# Mutating a nanobody against antibiotic biosynthesis monooxygenase

Target, antibiotic biosynthesis monooxygenase: MLVITGFLTFRPEDRDEVLEGLHAVTELSRKDPGCIDYWWAEEIERPNTFRFFEAWESAELFEAHRAMPYEVAFNERYLPKMTGADAHIYTATDRTSAMGS

Starting nanobody, numbered sequentially along the chain: EVQLVESGGGLVQPGGSLRLSCAASRFISIFFRLYWVRQAPGKGLEWVSEISALGVYKKYPDSVKGRFTISRDNAKNTLYLQMNSLRPEDTAVYYCAAGSVLSGGDSRSVTGYRGQGTLVTVSS

In silico complex, binder last:
């Protein structure tokens, strides 16, 4: 299981356009084969900094996701607009719910 | 900004081997496919190899398949090309490139970054 998490920062003037793009890419990414979890959230202390979390069943399925036309289009449009970024990759053995009933 | 710096070129006899390196001064490995392209004297850019962001997919044209091996070390932001069984027609300036999209078999890069190049000369 592959986990990728990090952040992207954008200029304030790009915020509304970026949010629209993030909503669209999130809806599509969650439907791709192998997607376990996928979300973006804005940092409380850093406006216009958006953290992401992705969990994929395998590196192969993650890279297939990265090649989807919608994902390529998002990256081509928005990655050049970022003013800051960082990301890390984790290999996880399993994911277990911490929520009892 | 991403900067790419190639090294490892030189003069080698036919049948010899070289290993090229490409160092990125700043790079986010999960965002970019990486490529090797080359330009022989008086010719256009020729695609030589492609590797996906995590190294799952590697591609080669028939002209180098079985002789060249692309690899990457994302922890070091470094791309490699192992070139074996070199031939005089492999003589060229070799460039590494990074981009979101690159058409296979074409030297064109849509949104890519490219280094200054390293010269490989294969001659007896």
């Amino acid at each position: 299981m592959l986990v990728i998490t990090g952040f992207l920062t954008f200029r304030p003037e790009d915020r509304d356009e970026v949010l629209e793009g993030l909503h669209a890419v999130t809806e599509l990414s969650r439907k791709d084969p192998g997607c376990i979890d996928y979300w973006w959230a804005e940092e409380i202390e850093r406006p216009n900094t958006f953290r992401f979390f992705e969990a994929w069943e395998s590196a192969e399925l993650f890279e297939a996701h990265r090649a989807m036309p919608y994902e390529v289009a998002f990256n081509e449009r928005y990655l050049p607009k970022m003013t800051g970024a960082d990301a890390h990759i984790y290999t996880a053995t399993d994911r277990t719910s911490a929520m009892g009933s | 900004e991403v900067q790419l710096v190639e090294s490892g070129g030189g003069l080698v006899q036919p049948g010899g081997s070289l290993r090229l390196s490409c160092a990125a001064s700043r790079f986010i490995s999960i965002f970019f496919r990486l490529y090797w392209v080359r330009q022989a004297p008086g010719k256009g850019l020729e695609w030589v190899s492609e590797i996906s962001a995590l190294g799952v997919y590697k591609k080669y044209p028939d002209s180098v398949k079985g002789r060249f091996t692309i690899s990457r070390d994302n922890a070091k932001n470094t791309l490699y090309l192992q070139m074996n069984s070199l031939r005089p027609e492999d003589t060229a300036v070799y460039y590494c490139a990074a981009g979101s999209v690159l058409s296979g078999g074409d030297s064109r890069s849509v949104t890519g970054y490219r280094g200054q190049g390293t010269l490989v000369t294969v001659s007896s």

All structures were modelled, and every effect on binding came from a computed interface score rather than an experiment.

## 1. S100F

Binder S100, in CDR3, only grazed the target's helical residues V72, N75 and E76. Phenylalanine was predicted to strengthen binding, and this variant became the incumbent, the design on which further mutations were made. The ring lay against target N75, E76 and L79, probably covering surface that serine was too small to reach.

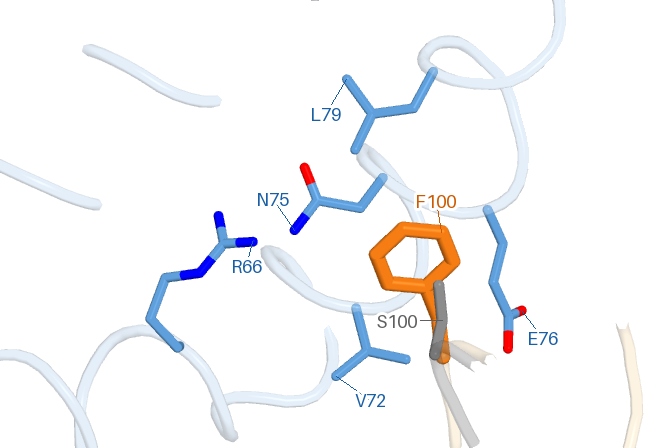
S100F beside target V72, N75, E76 and L79, with the old side chain gray, the new one orange and target residues blue. Only one of the repeated predictions is pictured each time, with dashes for its possible hydrogen bonds; the text goes by what most predictions agree on, which may be fewer bonds.

## 2. V101G

Neighbouring V101 made light contact with target V72 and E76. Glycine left predicted binding about the same, so the incumbent stayed. G101 kept those light contacts, suggesting that the valine side chain added little, although binder Y57 lost a hydrogen bond to the target's E60 backbone.

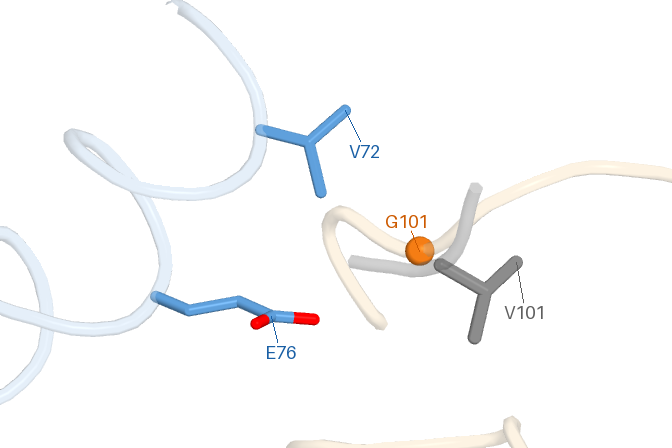
V101G beside target V72 and E76.

## 3. F31Y

In CDR1, F31 rested against target L8 and L79. The tyrosine variant was predicted to bind more weakly and was dropped. Y31 met target F52, R66 and L79, with a backbone hydrogen bond to R66, but lost L8. Its hydroxyl may have suited this hydrophobic spot poorly.

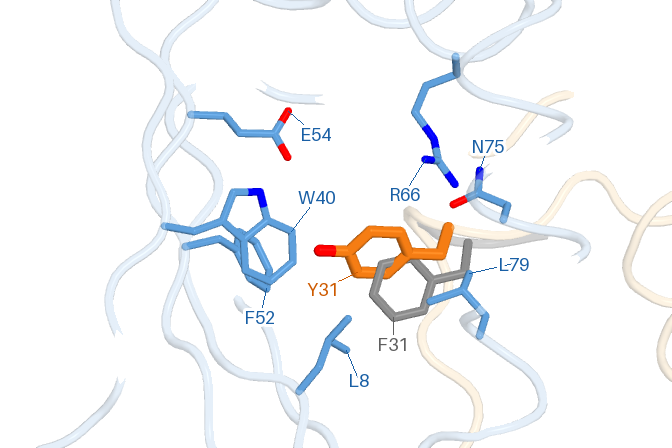
F31Y among target L8, F52, R66 and L79.

## 4. S29A/A53P/L102P/V110S

Binder A53 brushed target E63, while S29, L102 and V110 had no lasting target contact. The combination was superior by the score and became the incumbent.

P102 settled against target A67, S110 grazed E76, and binder I28 reached D86. P53 still brushed E63, A29 remained free, and binder I30 and Y57 lost hydrogen bonds. The prolines may have stiffened their loops, but no mutation could be credited separately.

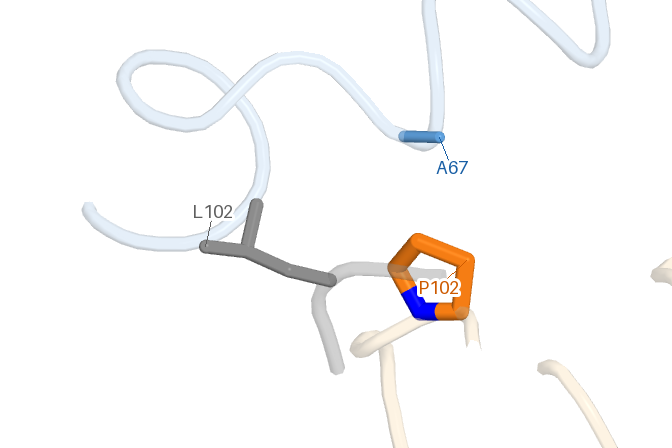
L102P beside target A67, with the old binder laid onto the new pose.

## 5. V101G/S103L

In CDR3, V101 skimmed target V72 and E76, and S103 had no stable partner on the target. Together the mutations were predicted to strengthen binding, and both were kept. Contacts at these positions were unchanged and did not explain the gain. The earlier neutrality of V101G hinted at S103L or a joint effect, though the background had since changed.

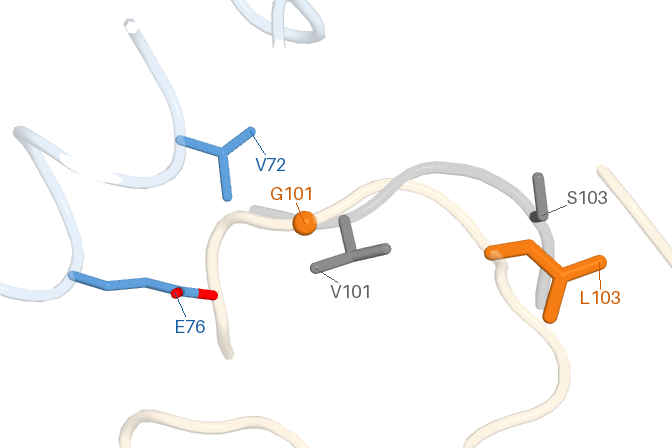
V101G/S103L with target V72 and E76.

## 6. F100S

This reversion removed the binder ring that lay against target N75, E76 and L79. It was predicted to weaken binding greatly, so F100 stayed. Serine made only glancing contacts there, and a regained backbone hydrogen bond from binder I30 to target R66 did not compensate. The ring's packing appeared to be a major support of the interface.

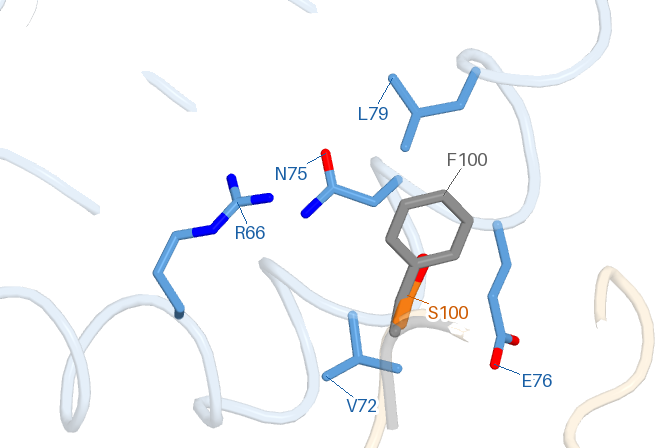
F100S beside target N75, E76 and L79.

## 7. S52K

S52, in CDR2, formed a hydrogen bond with target E63. Lysine was far inferior by the score and was discarded. K52 leaned on E63 without that bond, while binder V56 lost its backbone bond to E63 and its packing with target A59 and E60. Despite its complementary charge, the long side chain probably displaced a closely fitted loop.

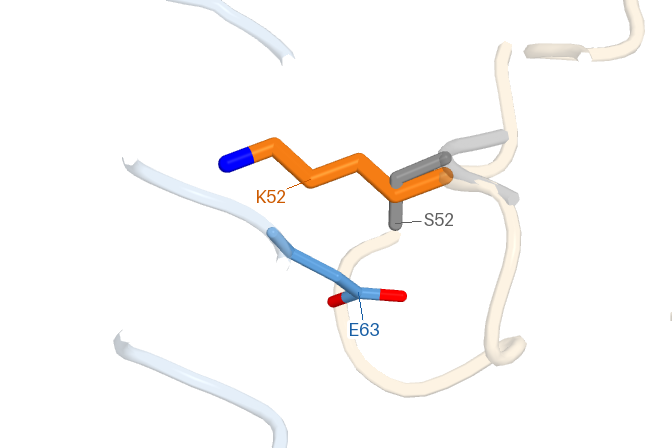
S52K beside target E63.

## 8. I30L/P53L/V56A/Y57R

Binder I30 contacted target I89, P53 brushed E63, and Y57 rested on E63. Binder V56 covered target A59, E60 and E63, bonding to E63 through its backbone. The variant was predicted to bind much more weakly and was set aside.

L30 gained target A87 and a backbone bond to R66, and L53 also reached R66, but A56 and R57 kept only faint contacts. A looser CDR2 grip plausibly outweighed the additions, though the mutations were not separated.

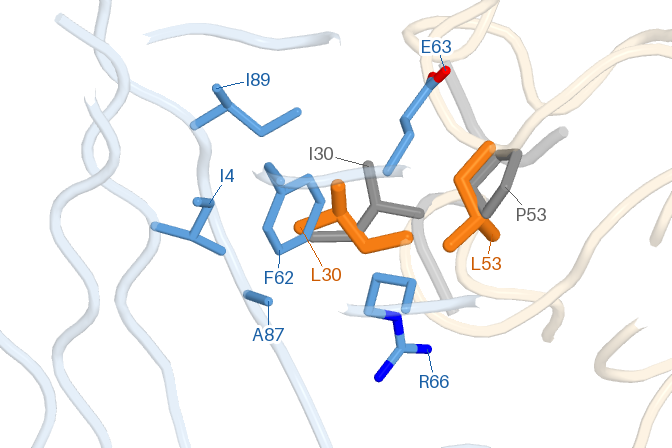
I30L and P53L with target E63, R66, A87 and I89.

## 9. L54N/F100N

Binder L54 nestled against target A59, F62 and E63, with a backbone bond to E63, while F100 covered N75, E76 and L79. By the score, the double asparagine variant was far inferior, and the incumbent stood. The binder could no longer be placed reliably, so its contacts were unknown. Making both hydrophobic side chains polar likely removed important anchors.

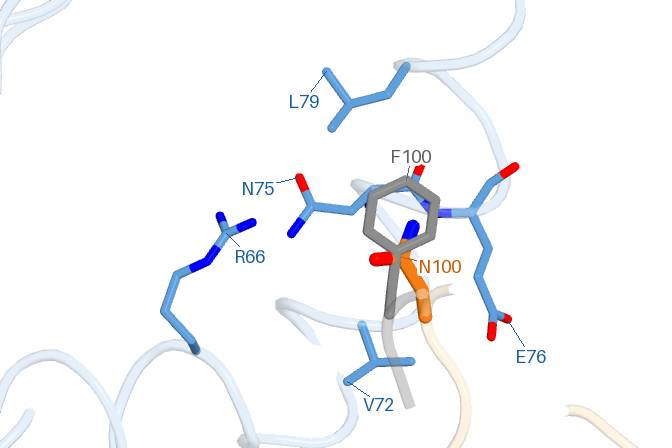
F100N near target N75, E76 and L79, with the variant laid onto the earlier design's pose.

## 10. F100L/G101Q

Binder F100 sat against target N75, E76 and L79, and G101 grazed V72 and E76. This pair was predicted to weaken binding sharply and was not kept.

L100 retained the ring's partners, and Q101 pressed against V72 and E76, hydrogen bonding to the latter. Binder F31 lost its backbone bond to target R66 as I30 gained one. These contacts did not explain so large a loss; perhaps leucine fitted the helix less well than a flat ring.

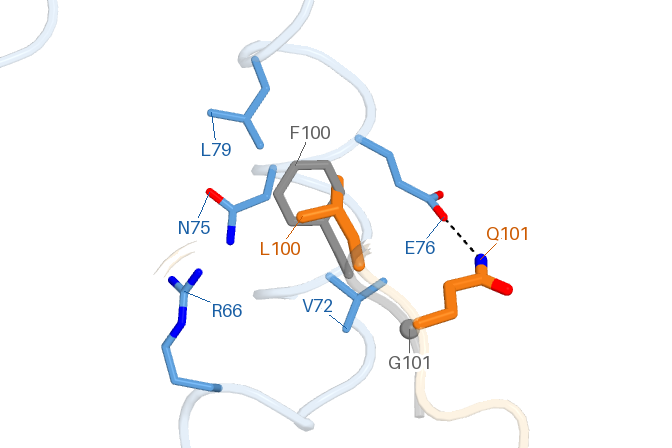
F100L/G101Q beside target V72, N75, E76 and L79.

## 11. K58T/F100L

Here the same replacement of F100, over target N75, E76 and L79, accompanied a mutation of binder K58, which had no persistent target contact. The variant was predicted to bind far more weakly and was rejected.

L100 again kept those partners and T58 made no contact, while binder I28 lost target D86 and I30 gained its bond to R66. Two large losses sharing F100L suggested that hydrophobicity alone was insufficient here, although neither isolated that mutation.

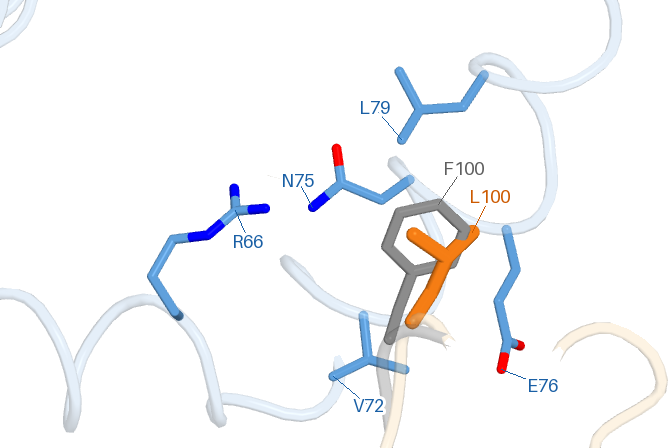
F100L beside target N75, E76 and L79.

## 12. G101F/P102Y

Binder G101 lightly touched target V72 and E76, and P102 rested on A67. The aromatic pair was much inferior by the score, leaving the incumbent in place. F101 merely skimmed V72, and Y102 lost A67. Binder I28 also lost target D86, and the backbone bond to R66 passed from binder F31 to I30. The loop may have depended on the backbone shapes that glycine and proline favor.

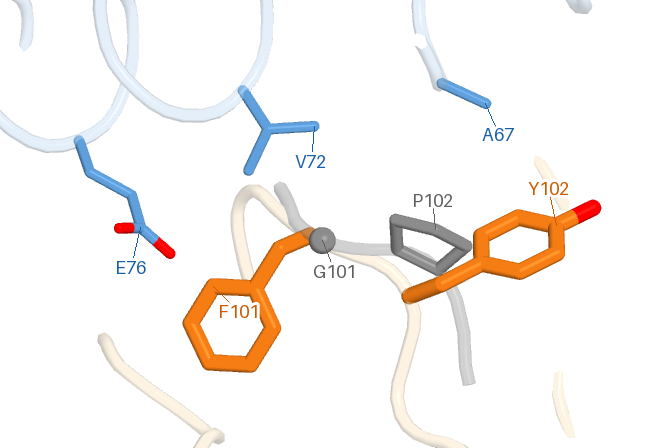
G101F/P102Y with target A67, V72 and E76.

## 13. R33Y/G112E

R33, in CDR1, grazed target A67, whereas G112, in CDR3, made no sustained contact. The variant was predicted to bind more tightly and became the incumbent.

Y33 brushed target E63, R66 and A67, and E112 brushed P80. Elsewhere, binder F31 gained target A85, F100 gained P80, and I30 recovered its backbone bond to R66. Removing a positive charge near R66 may have let the binder seat more closely, but neither mutation was tried alone.

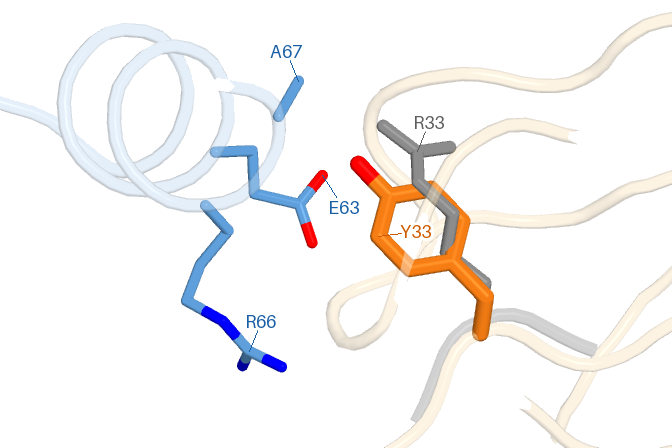
R33Y beside target E63, R66 and A67.

## 14. S52H/G55N/V56H/G101L

Binder S52 and the V56 backbone bonded to target E63, with V56 also covering A59 and E60. Binder G55 and G101 skimmed target E63 and V72, respectively. These mutations were predicted to weaken binding greatly and were dropped.

H52 still bonded to E63 and L101 lay against target A67 and V72, but N55 and H56 lost steady contact, and binder F31 lost target M82 and A85. Larger side chains probably disturbed the fit of CDR2, with effects reaching CDR1.

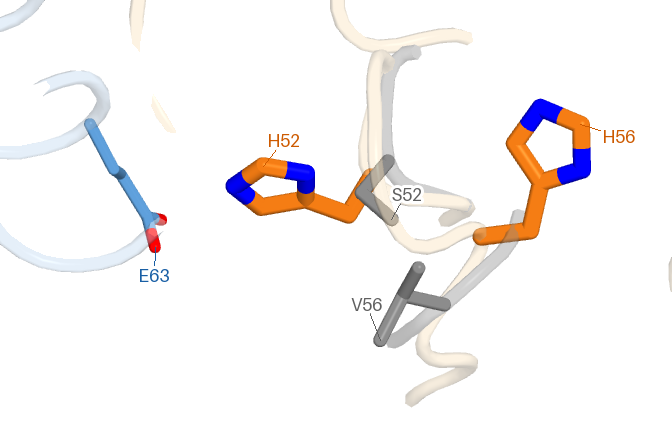
V56H and S52H around target E63, with the old binder laid onto the new pose.

## 15. L54D

Binder L54 fitted against target A59, F62 and E63, its backbone bonded to E63. With aspartate, the binder was predicted to bind much more weakly, so leucine stayed. No dependable pose emerged. The mutation likely both removed hydrophobic packing and brought a negative charge close to the acidic E63.

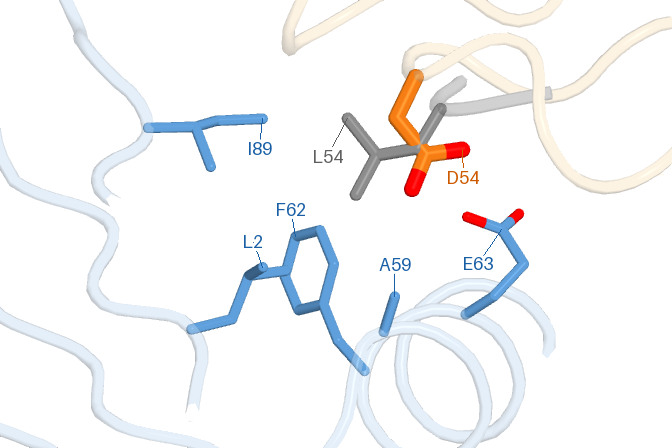
L54D with target A59, F62 and E63.

## 16. I28W/F31R/Y33G/S52Q

Binder I28 contacted target A85 and D86, and F31 lay among L8, L79, M82 and A85. Binder Y33 brushed target E63, R66 and A67, and S52 bonded to E63. The variant was far inferior by the score and was not adopted.

W28 met target M82 and A85, G33 lost contact, and Q52 touched E63 without bonding. R31 kept L79 but lost the rest of the hydrophobic patch and sat close to the positive target R66. Repulsion and lost packing plausibly outweighed new hydrogen bonds from binder G55, Y57 and S110, though no single cause was isolated.

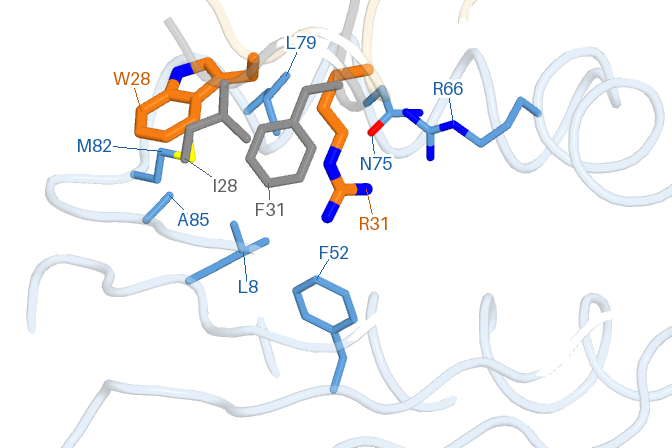
F31R and I28W among target L8, R66, L79, M82 and A85.

## The final design and what the predictions favored

Variant 13 was the best overall and was predicted to bind far more tightly than the start, with a confidently modelled interface. It carried S29A/R33Y/A53P/S100F/V101G/L102P/S103L/V110S/G112E.

Final sequence: EVQLVESGGGLVQPGGSLRLSCAASRFIAIFFYLYWVRQAPGKGLEWVSEISPLGVYKKYPDSVKGRFTISRDNAKNTLYLQMNSLRPEDTAVYYCAAGFGPLGGDSRSSTEYRGQGTLVTVSS

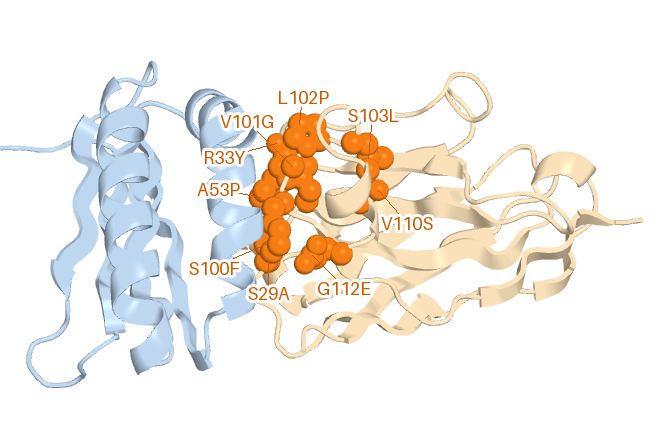
The final complex, with the target pale blue, the binder pale orange and side chains that differ from the start as orange spheres.

In CDR1, the predictions favored phenylalanine at 31 for the target's hydrophobic L8, L79, M82 and A85. Binder I28 and I30 covered the strand from A85 to I89, while the I30 and F31 backbones bonded to target R66. In CDR2, they favored a close fit around target E63: a small hydrogen-bonding S52, hydrophobic L54 and V56 with their backbone bonds, and Y57 alongside. In CDR3, they favored phenylalanine at 100 against target N75, E76, L79 and P80, followed by G101 and P102, the proline resting on A67.

The predictions argued against tyrosine at binder position 31, lysine at 52, aspartate at 54 and serine at 100. Combined mutations gave less certain warnings against positive charge near target R66, leucine at 100, replacement of V56, and bulk at 52, 101 or 102. Added contacts or hydrogen bonds did not rescue predicted binding when the main anchors were disturbed.